# Mutations in a nanobody designed against a Petrotogaceae transcriptional repressor

The target was a transcriptional repressor from Petrotogaceae: MFKTREQIVETLKRNKIHPTPNRVLIAEIILNATNHPSTDEIHLTLTKRGKNISFTSVYNIIKVLQKANLIKELKYSERSRFDPNLKPHSHFICEICGKVYDVDGEQNISVPNEIMGMKVNEVEVIYRGICNNCKSN

The starting nanobody, numbered sequentially along its chain, was: QVQLQESGGGLVQAGGSLRLSCAASGYTSSSPYNGWYRQAPGKEREFVAAIYWYGTTAYADSVKGRFTISRDNAKNTVYLQMNSLKPEDTAVYYCAADDESSDTDFYWGQGTQVTVSS

The predicted pose of the binder on its target:
Amino acid sequence: MFKTREQIVETLKRNKIHPTPNRVLIAEIILNATNHPSTDEIHLTLTKRGKNISFTSVYNIIKVLQKANLIKELKYSERSRFDPNLKPHSHFICEICGKVYDVDGEQNISVPNEIMGMKVNEVEVIYRGICNNCKSN
Amino acid sequence: QVQLQESGGGLVQAGGSLRLSCAASGYTSSSPYNGWYRQAPGKEREFVAAIYWYGTTAYADSVKGRFTISRDNAKNTVYLQMNSLKPEDTAVYYCAADDESSDTDFYWGQGTQVTVSS
Repeated sequence: MFKTREQIVETLKRNKIHPTPNRVLIAEIILNATNHPSTDEIHLTLTKRGKNISFTSVYNIIKVLQKANLIKELKYSERSRFDPNLKPHSHFICEICGKVYDVDGEQNISVPNEIMGMKVNEVEVIYRGICNNCKSN
Repeated sequence: QVQLQESGGGLVQAGGSLRLSCAASGYTSSSPYNGWYRQAPGKEREFVAAIYWYGTTAYADSVKGRFTISRDNAKNTVYLQMNSLKPEDTAVYYCAADDESSDTDFYWGQGTQVTVSS
């Protein structure tokens, strides 16, 4: 669901994050994203909007959002991507272009409490292959 | 701490080329971002080109296809090759950087003037 600027500010405040203009702008981009942006893609979006914010500032603000559990870091390659959808779901990763796509979760994949006597907190399913755009070119 | 020094600016005829350099010193680690910006008289500073940590590049629409950013990590130097220059490219060009240990705004150079005559 699309989040308005007012909803973004309230979300930051509820999580004890002071809603500076830059924090609000970055949170608005990430929390409404469906394309799993990386830090450099978020920075470029701001840059093309005429914001001369440093890359390090963008990175630090993303870390604040991550530590507040507002977004999840996807470490599928050396360049981390970020996902505002915290509900269980799967991803498809294109091996040609590197894009990450949401895949509806397979309903028969269970999250066991334990495996081999070890506590399980999360199960993640990742598909790797060639996306429709890359296979048609 | 980080210091940036631009060079290579000057006067050039429309259609000509220039190569700007930005030498950097004082890094504590590799720079995650290097960029070129420009400011014409009476205008706000605007984005020109960027190179990111993994070599990804980006350009303003007005310079795409004419300008090329590159980086020589061994020399801690960033370049902007400017081809097919137009009078509207006339501006002071600034390089920008930050490093992994910084959480502040960009480090900026002092700028170098580029003037393109018709």

All the structures and binding changes here were predicted by computation, and none was observed in an experiment.

1. Judged against the starting design, our first baseline, Y52K/F106G conferred greatly diminished predicted binding. Tyr52, in the binder's CDR2, had rested against the target's Asp40, His43 and Phe55 and hydrogen-bonded to His43. Phe106, in CDR3, had covered target residues Asn52 to Ser54. The candidate could not be placed reliably, plausibly because neither lysine nor glycine replaces an aromatic face.

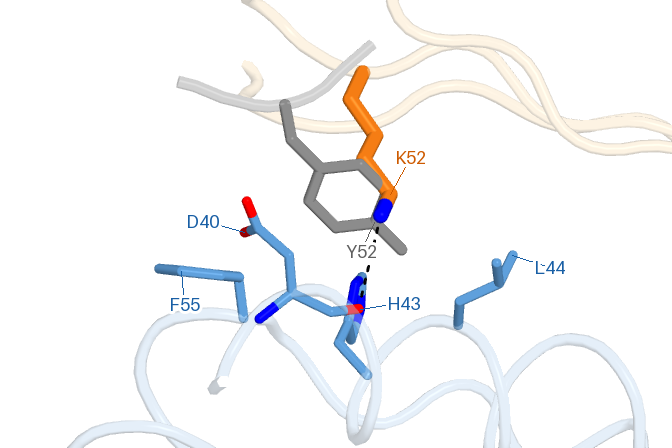
Y52K beside target Asp40, His43, Leu44 and Phe55, with old side chains gray, new ones orange and target residues blue. Only one of the repeated predictions is pictured each time, with dashes for its possible hydrogen bonds; the text counts only contacts that most of the models share.

2. The P32A/Y52D/T104P variant's predicted affinity decreased sharply, and its position became uncertain. The binder's Pro32, in CDR1, had leaned on target Phe55, while the backbone of Thr104, in CDR3, had hydrogen-bonded to target Ser54 and Ser57. Proline lacks a backbone NH, and the new aspartate could repel target Asp40, so there were several suspects.

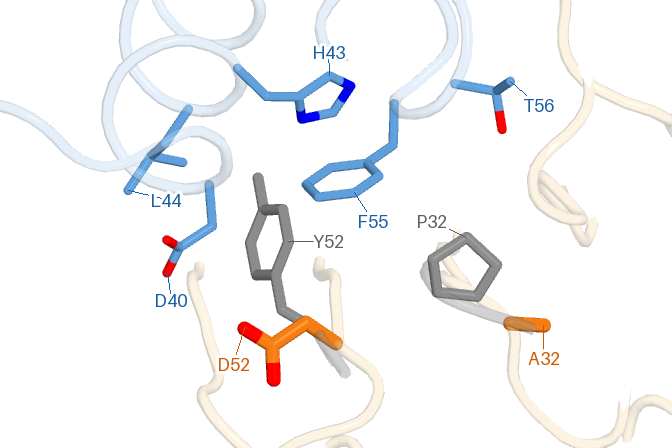
Y52D and P32A overlaid on the baseline pose, near target Asp40, His43 and Phe55.

3. Against the target, the Y33N/S102R form was predicted to perform far worse than the baseline. The binder's Tyr33, in CDR1, had lain against target His43 and Phe55, and the backbone of Ser102, in CDR3, had bonded to target Thr56. No dependable complex emerged, perhaps because small, polar asparagine covers those rings poorly.

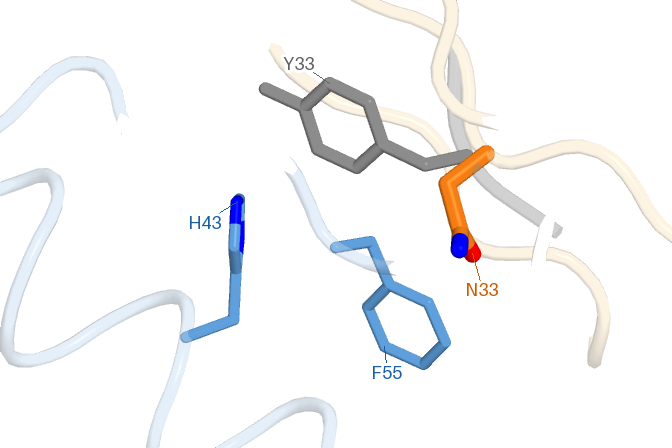
Y33N overlaid on the baseline pose, near target His43 and Phe55.

4. The P32Y/Y52L form was expected to grip the target much less tightly, and found no clear orientation. Leucine kept binder position 52 hydrophobic but could not hydrogen-bond to target His43. A tyrosine in place of compact Pro32 may also have crowded target Phe55.

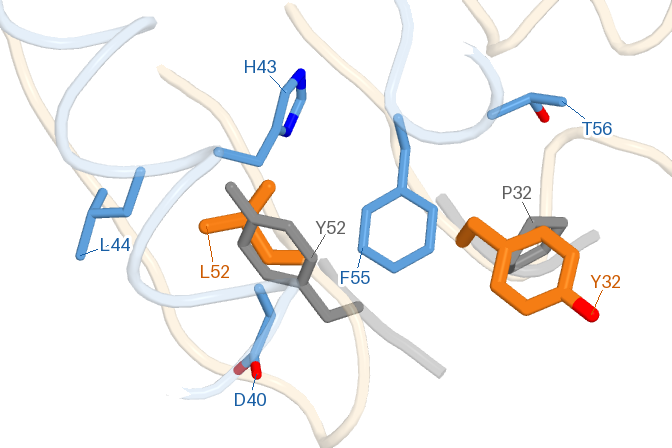
Y52L and P32Y near target Asp40, His43 and Phe55.

5. Relative to the baseline, Y33F/Y52V conferred much weaker modelled binding, with no trustworthy placement. Both binder tyrosines had met target His43 and Phe55. Phenylalanine preserved the ring at 33, whereas valine gave up both ring and hydroxyl at 52, making it the likelier cause.

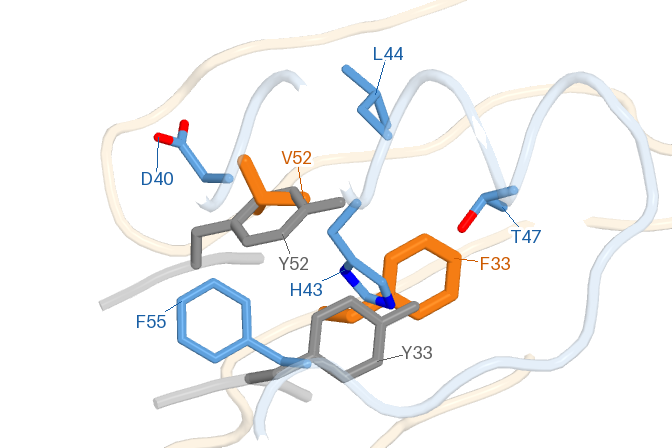
Y52V and Y33F near target Asp40, His43 and Phe55.

6. The Y52L/T56S/D105H variant's computed affinity fell steeply, leaving its binding mode unresolved. The binder's Thr56, in CDR2, had only grazed target Asp40 and Arg79, and Asp105, in CDR3, had only brushed target Ser54 and Ser57. With both so peripheral, suspicion fell mainly on the loss of Tyr52.

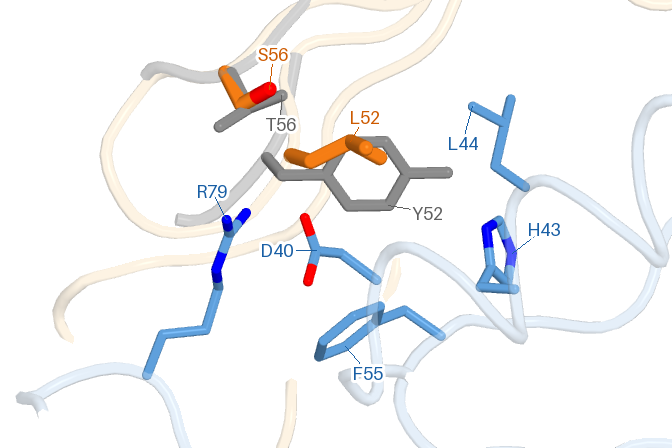
Y52L and T56S overlaid on the baseline pose, near target Asp40, His43 and Arg79.

7. The Y52L/F106Q form fared far worse than the baseline in the prediction. Like the first candidate, it lost the binder rings facing target His43 and the Asn52 to Ser54 loop, and could not be positioned convincingly. Leucine and polar glutamine apparently could not supply that packing together.

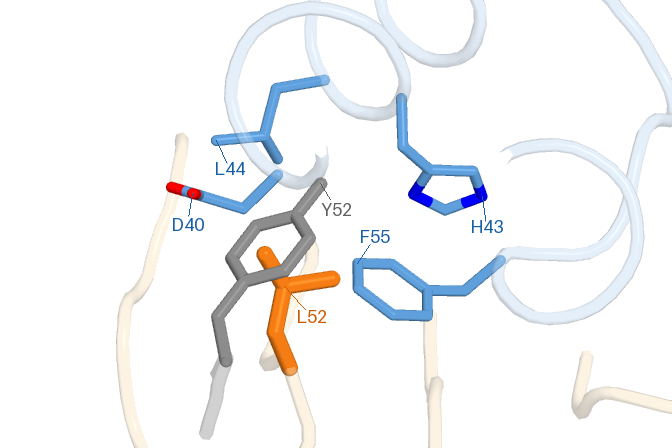
Y52L near target Asp40, His43, Leu44 and Phe55.

8. The Y33W/D98G form was predicted to hold the target far more loosely, in no well-defined arrangement. The binder's Asp98, in CDR3, had nestled against target Ser54, Phe55 and Thr56, hydrogen-bonding to the backbone of Phe55 and Thr56 and to the Thr56 side chain. Glycine removed that likely anchor, although tryptophan may also have been too bulky beside target His43.

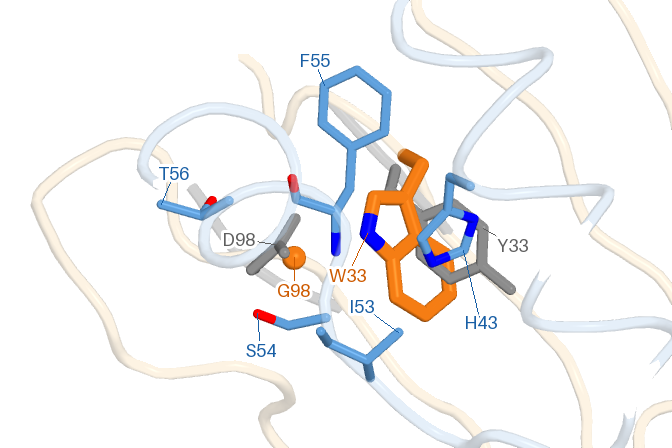
D98G and Y33W overlaid on the baseline pose, near target His43, Phe55 and Thr56.

9. Compared with the baseline, A58V/D105Y/F106Y conferred diminished predicted binding. In the binder's CDR2, Val58 met target Leu44 as alanine had, and in CDR3, Tyr105 stayed marginal. Tyr106 gained hydrogen bonds to target His43 and the Ile53 backbone and remained against Ser54, but no longer packed against Asn52 and Ile53. The new bonds may not have repaid the lost packing, though no mutation was isolated.

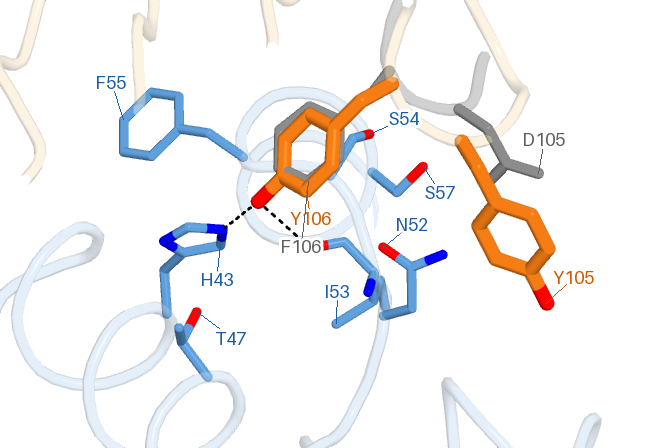
F106Y and D105Y near target His43, Asn52, Ile53 and Ser54.

10. The Y52K/D105E variant's expected affinity dropped heavily, and no credible complex formed. D105E merely lengthened an acidic side chain at the binder's rim, which pointed to Y52K. Lysine might in principle pair with target Asp40, but that seemed no substitute for a ring against His43 and Phe55.

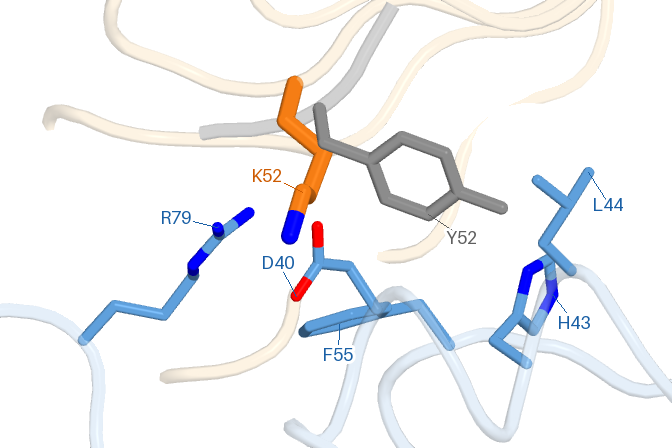
Y52K overlaid on the baseline pose, near target Asp40, His43 and Phe55.

11. Against the target, the Y52F/Y54I form was computed to perform far below the baseline, with an uncertain pose. Phenylalanine kept the binder's ring at 52 but lacked the hydroxyl to bond with target His43. Tyr54, also in CDR2, had lain along target Glu78 and Arg79 and hydrogen-bonded to the Glu78 backbone. Either missing hydroxyl, or isoleucine's branched shape, could have mattered.

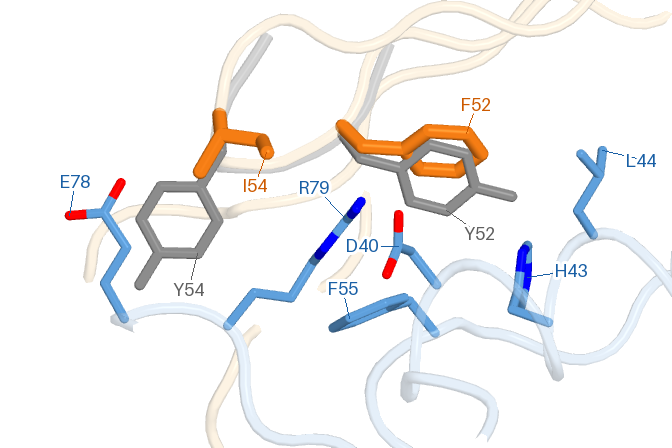
Y52F and Y54I overlaid on the baseline pose, near target His43, Glu78 and Arg79.

12. The T56L/E100V form was predicted to grip the target more tightly, and became the baseline. The binder's Leu56 packed against target Asp40, which threonine had only skimmed, presumably through its longer reach. In CDR3, Val100 lightly touched target Thr56, where glutamate had made no lasting contact. Framework Phe47 also gained contact with target Lys48. Added nonpolar surface may explain the gain, but neither mutation could claim it alone.

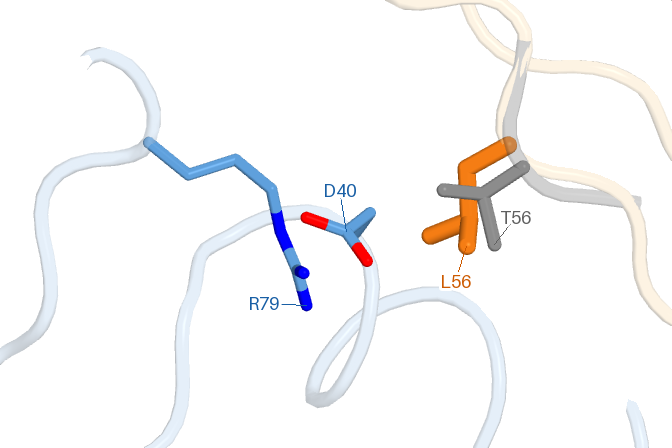
T56L near target Asp40 and Arg79.

13. Judged against this new baseline, Y54L/A58G conferred improved predicted binding and was carried forward. The binder's Tyr54 had by then been packing only against target Arg79. Leucine met both Glu78 and Arg79, and its backbone hydrogen-bonded to Arg79. Gly58 largely let go of target Leu44, but binder Tyr52 now packed against that residue and bonded to its backbone. Binder Leu56 reached target Glu41, while Tyr33 lost contact with target Phe55. The smaller side chains may have let CDR2 settle closer to the target's helix.

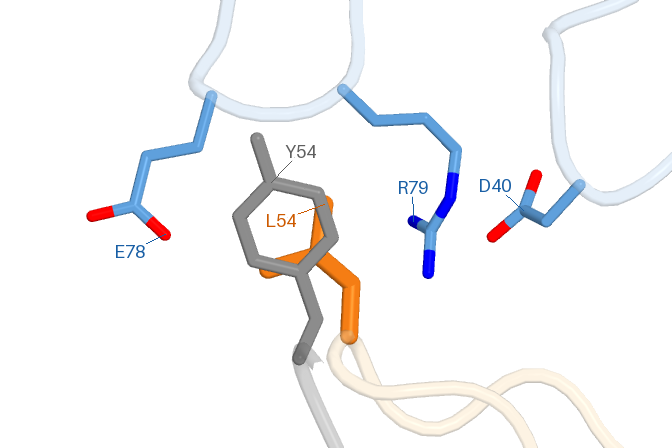
Y54L near target Asp40, Glu78 and Arg79.

14. The Y33F/W53R/S101R variant's modelled affinity increased, making it the baseline. The binder's Phe33 kept its contact with target His43 and recovered Phe55, suggesting that a ring sufficed there without a hydroxyl. This also supported blaming Y52V in candidate 5. Arg53 in CDR2 and Arg101 in CDR3, like their predecessors, made no persistent target contact, so the contacts did not explain any part they played.

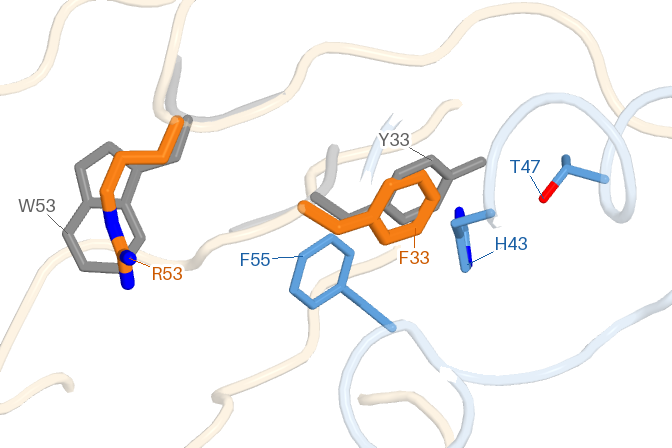
Y33F and W53R, with target His43, Thr47 and Phe55.

15. The P32T/L54G form was predicted to perform far worse than the baseline. The binder's Thr32 still met target Phe55, but Gly54 lost Glu78 and Arg79 and only brushed Asp40. Binder Asp98 also lost its packing on target Ser54 and its hydrogen bonds to Thr56. Removing the leucine, or the proline's rigidity, may have shifted the binder enough to disturb CDR3.

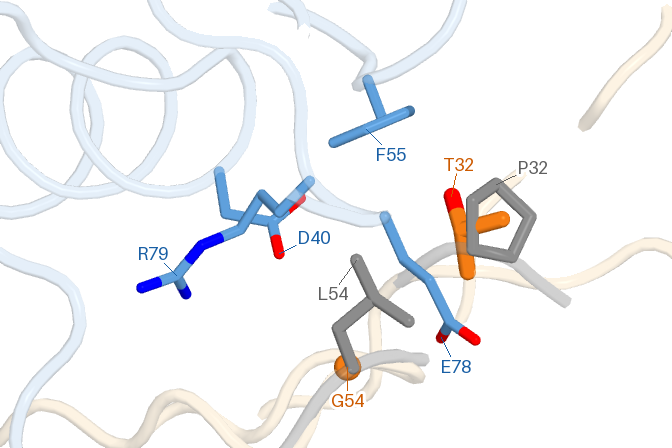
L54G and P32T near target Asp40, Phe55, Glu78 and Arg79.

Candidate 14 was therefore the best design, with a confidently modelled interface and predicted binding far better than at the start. It carried Y33F/W53R/Y54L/T56L/A58G/E100V/S101R: QVQLQESGGGLVQAGGSLRLSCAASGYTSSSPFNGWYRQAPGKEREFVAAIYRLGLTGYADSVKGRFTISRDNAKNTVYLQMNSLKPEDTAVYYCAADDVRSDTDFYWGQGTQVTVSS

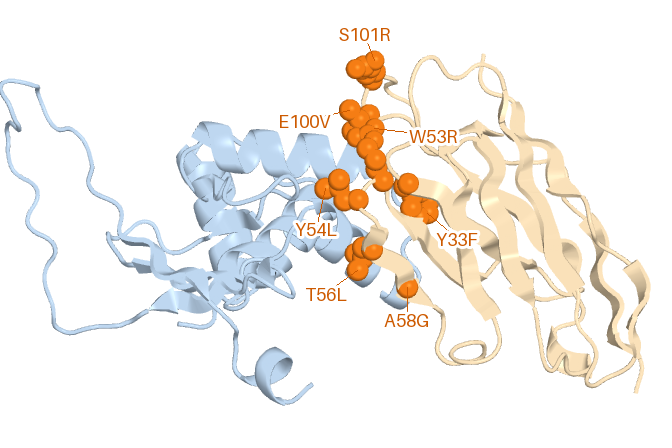
The final complex, with the target pale blue, the binder pale orange and the mutated side chains as orange spheres.

So what did this target want? Every candidate combined mutations, so the preferences for single positions are inferences. The predictions favored aromatic rings against target His43 and Phe55: tyrosine at binder position 52, with its hydrogen bonds, and phenylalanine at 33, beside a compact Pro32. They favored Asp98 bonding to target Phe55 and Thr56, supported by the backbone of binder residues 99 and 104, and Phe106 lying against target Ile53 and Ser54.

Around that core, they favored leucine at binder position 54 against target Glu78 and Arg79, leucine at 56 against Asp40, Glu41 and Leu44, and glycine at 58. Framework Phe47 completed the surface against target Leu44, Thr47 and Lys48. They disfavored every candidate that replaced the binder's Tyr52, Pro32 or Phe106, cut position 54 or 98 down to glycine, or put asparagine or tryptophan at 33.